# Reading a Beta-Strand Interface, One Substitution at a Time

A single arginine stands out in this binding site, the only one in a surface of mostly greasy and small polar residues. The target is a histidine kinase/HSP90-like ATPase domain-containing protein from Alphaproteobacteria, and the binder is a 69-residue minibinder.

Target sequence: MMAELDVKGTMHGFQDANVLISYSGYISDQTLEGISQGIKDIFESGPTKTRKSRKVFSVFVESAQNIIFYSGRRMAIEGTRDGAGYGAIFIQTTGEDAFSVLSSTIVLADKKDDFEGRLNSLMAMSDEDIDAAYEEQLMNQITGSEKGAGLGLFEIRRQVKTLSFEFEPDGEDFMLVMRADI

Starting design: MKIVEERGDVRLEIYIFPDEDSDKYYLLFRLTRISTGEELISGYLTFPTEEDAEKRAEFILEAFRRFYR

That arginine is the target's R73, and the starting binder meets it with E38 in a salt bridge. Nearby, binder strand 4 pairs through its backbone with the target strand at L20, S22, S24 and Y26. Binder strands 2 and 3 cover the target's L5, V7 and M11, while binder helix 1 lies near G34. Every structure and outcome here is computed, and no experiment stands behind them.

Each step is compared with the baseline, the best design so far.

## Step 1: Y to R at position 26

Y26 sits on binder strand 3, where it hydrogen-bonds to the target's Q15 and packs against it.

The substitution is predicted to weaken binding greatly, so the baseline stays. The model gives no reliable placement for R26, so its contacts cannot be read. A likely reason is that a charged, flexible chain replaces an aromatic ring that suited Q15.

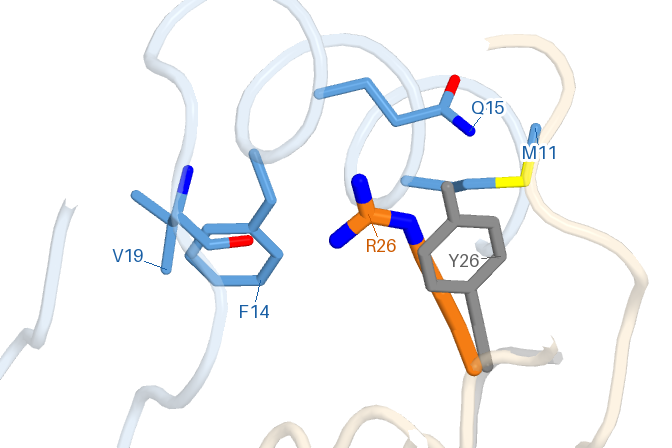
Y to R at position 26, with the target's M11, F14, Q15 and V19; the old side chain is gray, the new one orange and the target's residues blue. The close-ups each come from a single predicted structure, whose polar contacts are dashed; some don't hold up in repeat predictions, and the text doesn't count them.

## Step 2: S to F at position 42, G to S at position 43

Both residues are on binder strand 4. S42 pairs backbone to backbone with the target's S24, and G43 only brushes S22 and Y23.

Together the substitutions are computed to be highly unfavorable, and the baseline is unchanged. Neither new residue is placed reliably. Added bulk on a closely paired strand may be the problem, but the pair cannot be separated.

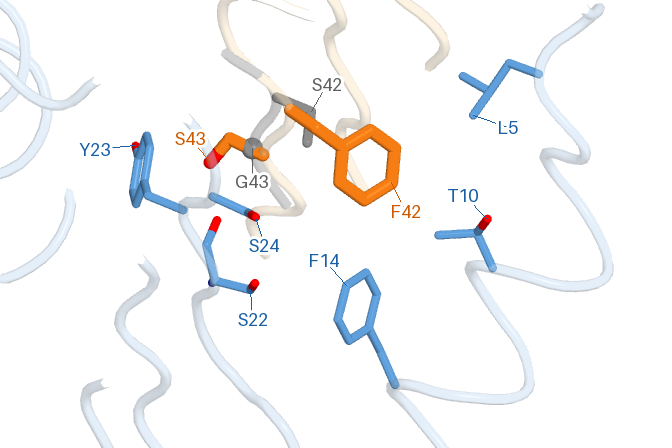
S to F at position 42 and G to S at position 43, near the target's L5, T10, F14, S22, Y23 and S24.

## Step 3: I to L at position 41, T to A at position 46

Again on strand 4, I41 packs on the target's T31. T46 pairs with the backbone of L20, packs on it, and adds a side-chain hydrogen bond to that backbone.

This pair is predicted to strengthen binding and becomes the new baseline. L41 touches Y23 as well as T31, whereas A46 keeps the pairing and packing but loses the side-chain hydrogen bond. The wider greasy contact of L41 may help, though the two effects are not isolated.

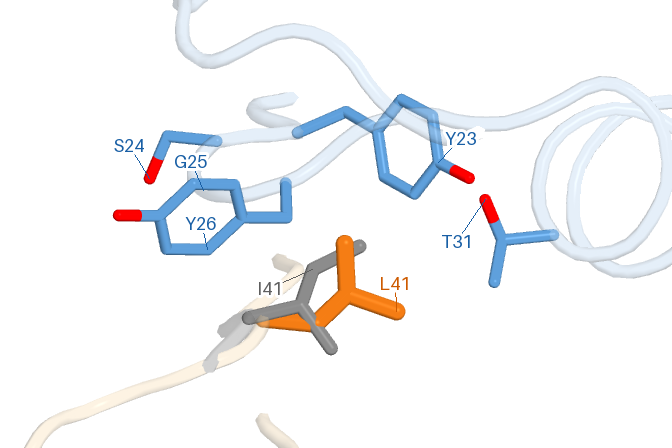
I to L at position 41, beside the target's Y23, S24, G25, Y26 and T31.

## Step 4: F to L at position 67

F67, near the end of binder helix 1, packs on the target's Q30.

Expected affinity is about the same, so the baseline stays. L67 hardly reaches Q30, and a hydrogen bond from E38 to the target's Y26 also disappears. The aromatic contact with Q30 was probably worth little by itself.

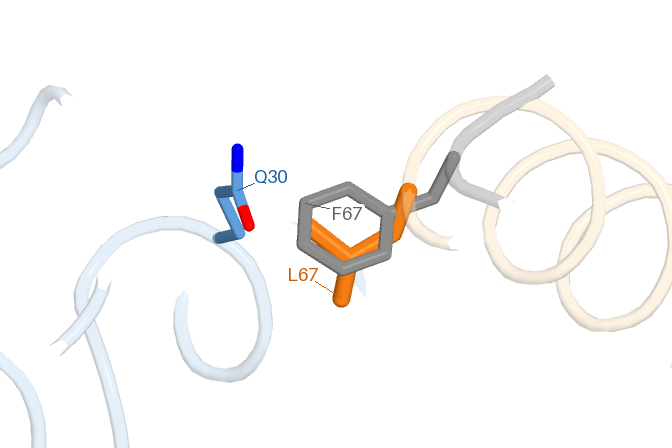
F to L at position 67, near the target's Q30.

## Step 5: F to V at position 17, A to E at position 63

F17, on strand 2, packs on the target's M11. A63, on helix 1, has no steady contact.

The combination is computed to be favorable and is carried forward. V17 still packs on M11, and E63 now packs on Q30. A longer polar side chain beside polar Q30 is a plausible gain, but the credit cannot be divided.

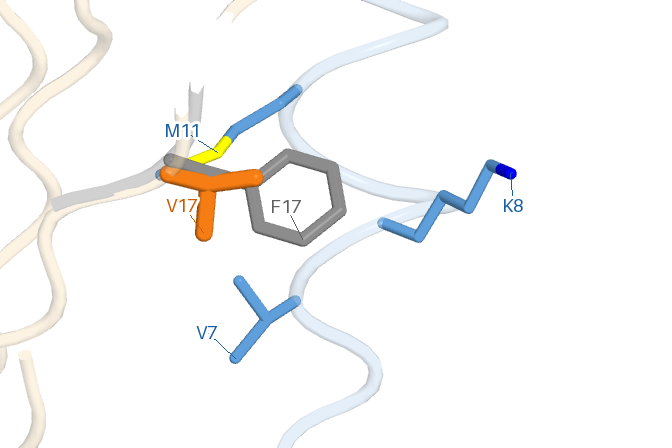
F to V at position 17, near the target's V7, K8 and M11.

## Step 6: Y to F at position 15, E to Y at position 20

Y15, on strand 2, packs on the target's L5 and V7. E20, in a loop, comes only marginally near K8.

Predicted binding is essentially unchanged, leaving the baseline in place. F15 keeps both contacts, while Y20 makes none that is steady. The ring at position 15 seems to matter more than its hydroxyl, with the caution that two residues changed.

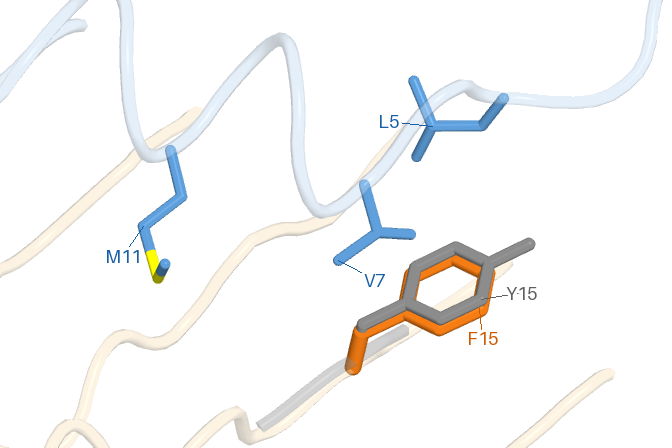
Y to F at position 15, with the target's L5, V7 and M11.

## Step 7: R to E at position 30, L to D at position 41

On strand 3, R30 packs on the target's L5. On strand 4, L41 packs on G25 and T31.

The pair is expected to reduce affinity severely, and it is not kept. The model settles on no trustworthy position for either residue. One substitution reverses a charge and the other puts a charge in place of a greasy side chain; either could be to blame.

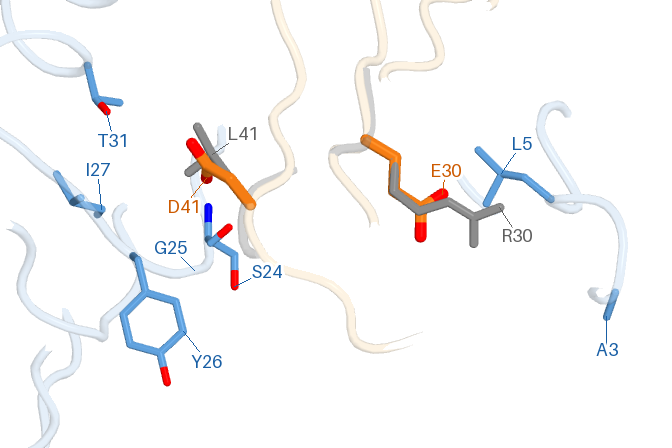
R to E at position 30 and L to D at position 41, around the target's A3, L5, S24, G25, Y26, I27 and T31.

## Step 8: R to Q at position 56

R56, on helix 1, hydrogen-bonds through its side chain to the backbone of the target's G34 and packs on that glycine.

This single substitution is predicted to strengthen binding, giving a new baseline. Q56 hydrogen-bonds to the backbone of both G34 and G38. A neutral, shorter polar chain probably suits this backbone-lined spot better than a charged one.

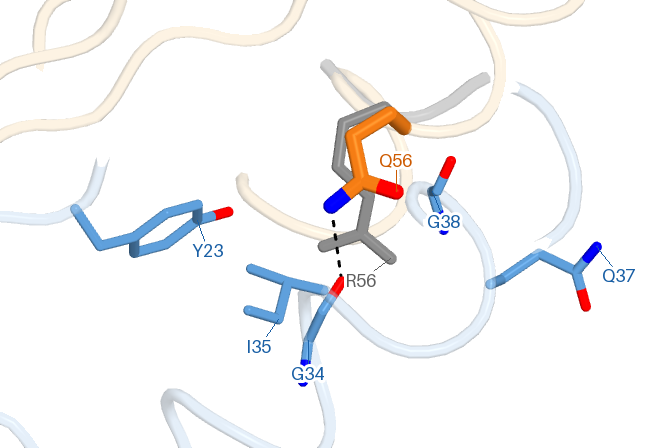
R to Q at position 56, near the target's Y23, G34, I35, Q37 and G38.

## Step 9: D to S at position 52, F to Y at position 67

D52, on helix 1, packs on the target's D41, a residue of like charge. F67 packs on I77.

The two are computed to be favorable together and enter the baseline. S52 hydrogen-bonds to D41, and Y67 packs on Q30, I77 and T80. Relief of the charge repulsion is a likely contributor, though Y67 may share the credit.

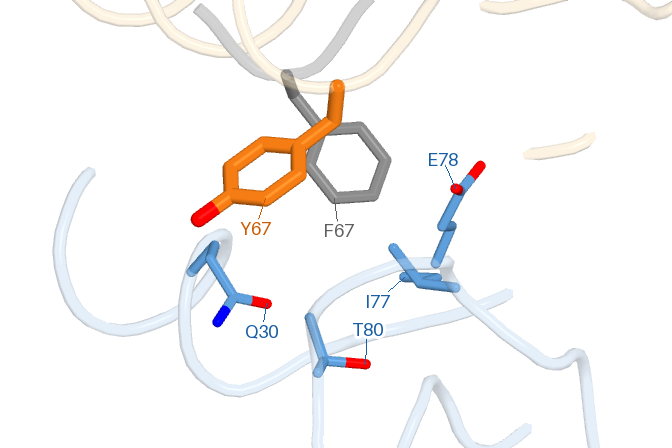
F to Y at position 67, near the target's Q30, I77, E78 and T80.

## Step 10: L to S at position 28, L to W at position 40

L28, on strand 3, packs on the target's T10. L40, on strand 4, pairs backbone to backbone with Y26.

Here expected affinity falls sharply, and the baseline holds. S28 has only a faint contact with M11; W40 keeps its pairing and packs on M75. The salt bridge between E38 and R73 is lost too. Losing a greasy side chain at position 28 may hurt, but W40 could equally be responsible.

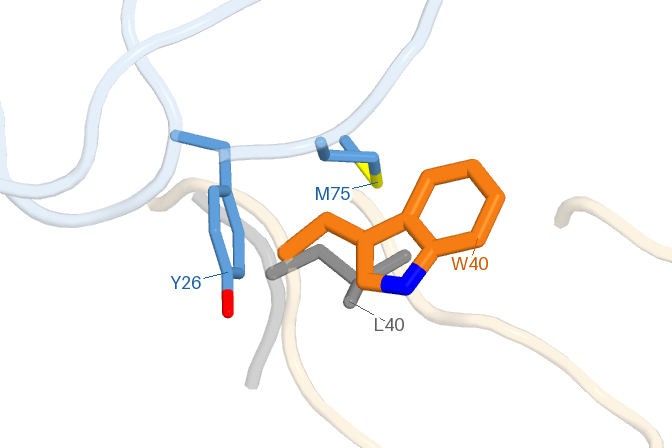
L to W at position 40, beside the target's Y26 and M75.

## Step 11: F to M at position 29, L to V at position 40

F29, on strand 3, packs on the target's Y23. L40 is again the backbone partner of Y26.

The pair is predicted to weaken binding, so it is set aside. M29 makes little contact with Y23, even as V40 keeps its pairing and packs on Y26 and M75. Loss of the aromatic contact at position 29 is the likelier cause, though not a proven one.

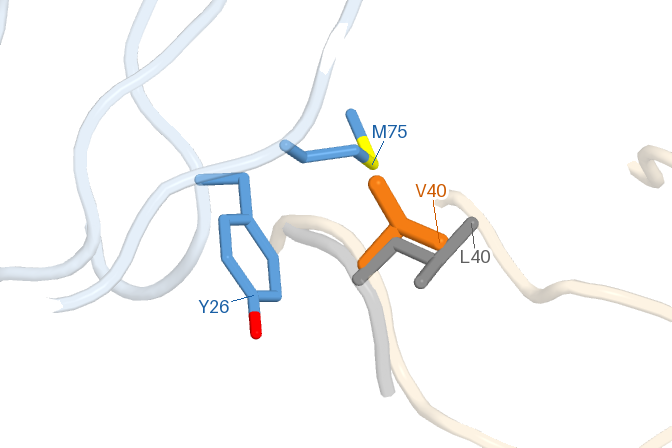
L to V at position 40, beside the target's Y26 and M75.

## Step 12: R to N at position 7, V to E at position 17

R7, on strand 1, has no steady contact with the target. V17 packs on M11.

Together they are expected to enhance affinity, and the baseline moves on. N7 remains out of contact and E17 still packs on M11. Elsewhere, E63 gains a hydrogen bond to T31, while D19 and Y26 lose theirs to Q15. These contacts do not clearly explain the gain.

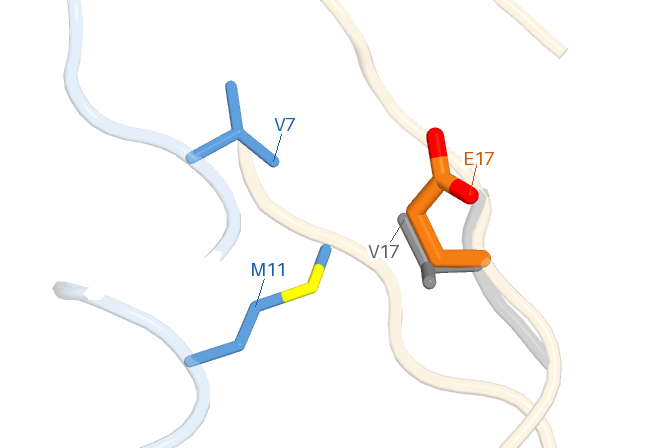
V to E at position 17, near the target's V7 and M11.

## Step 13: E to V at position 38

E38, in a loop, forms the salt bridge with the target's R73.

Predicted binding barely differs, and the baseline remains. V38 makes no steady contact, but E17 gains a salt bridge with the target's K8, which may offset the loss.

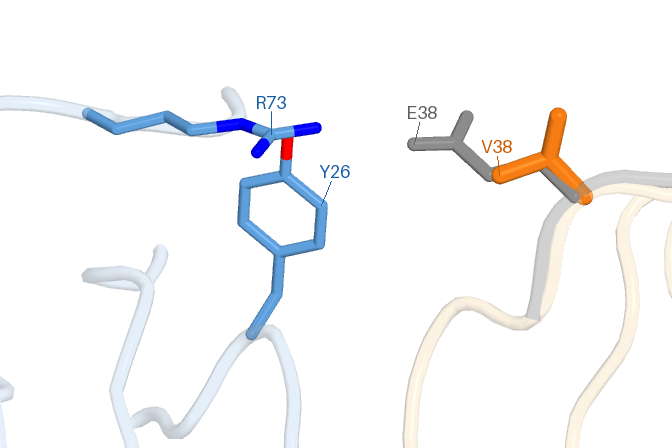
E to V at position 38, near the target's Y26 and R73.

## Step 14: Y to M at position 44

Y44, on strand 4, packs on the target's M11, F14, V19 and L20, and its backbone pairs with S22.

The change is computed to be neutral, so the baseline stands. M44 keeps the pairing and every packing contact except M11. Methionine is also large and greasy, which probably explains the tolerance.

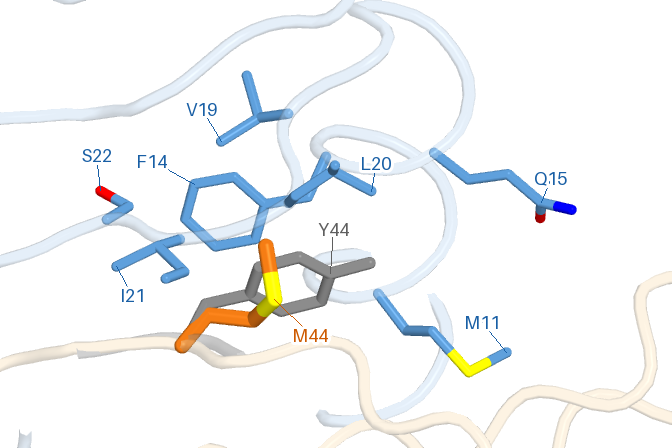
Y to M at position 44, among the target's M11, F14, Q15, V19, L20, I21 and S22.

## Step 15: E to V at position 17, K to I at position 24

E17 packs on the target's M11, and K24, in a loop, packs on P47.

Once more the predicted affinity is about level, and the baseline is retained. V17 and I24 keep those same contacts, which fits the lack of change.

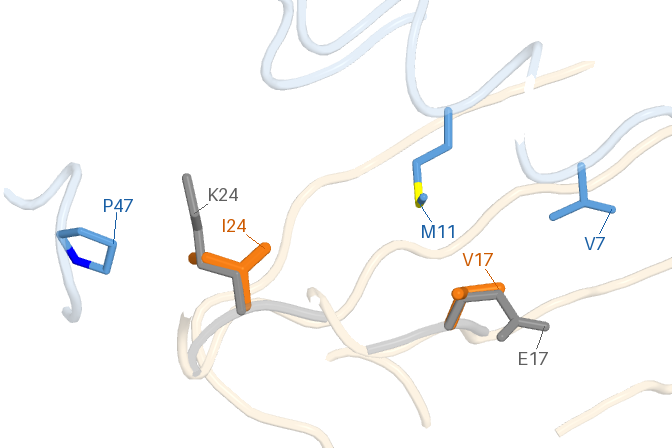
E to V at position 17 and K to I at position 24, near the target's V7, M11 and P47.

## The final design

The best design is the baseline set at step 12, predicted to bind far more strongly than the start.

Final design: MKIVEENGDVRLEIYIEPDEDSDKYYLLFRLTRISTGEELLSGYLAFPTEESAEKQAEFILEEFRRYYR

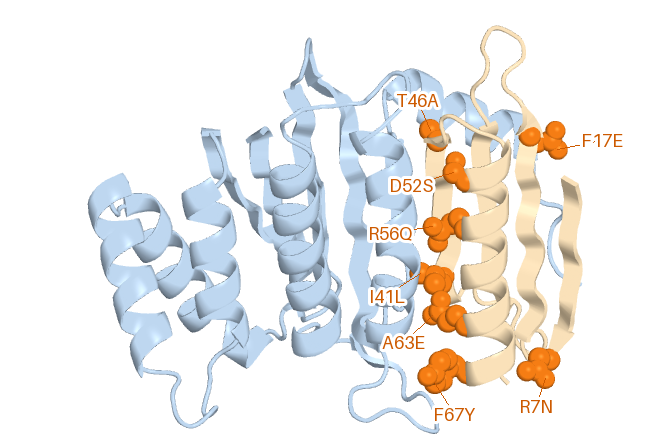
The whole final complex, with the target pale blue, the binder pale orange and the side chains that differ from the start shown as orange spheres.

## What this target wants from a binder

The predictions favor a binder strand that pairs with the target's L20, S22, S24 and Y26 through positions 46, 44, 42 and 40. Between those contacts, leucine at position 41 is favored, and aspartate appears risky. Position 44 accepts either tyrosine or methionine.

On strand 3, tyrosine at position 26 is clearly preferred to arginine beside Q15. Greasy L28 and aromatic F29 look worth keeping, although each was changed only alongside position 40. Position 17 tolerates valine or glutamate against M11, always tested with a partner.

On helix 1, neutral glutamine at position 56 has the clearest support, reaching the backbone at G34. Near D41, the predictions favor avoiding another negative charge: S52 can hydrogen-bond, and K55 forms a salt bridge in the final model. E63 suits polar Q30 and T31, and Y67 adds contacts there, but neither was shown to help alone. Even the striking R73 does not strictly demand its partner, since losing E38 is predicted to cost little.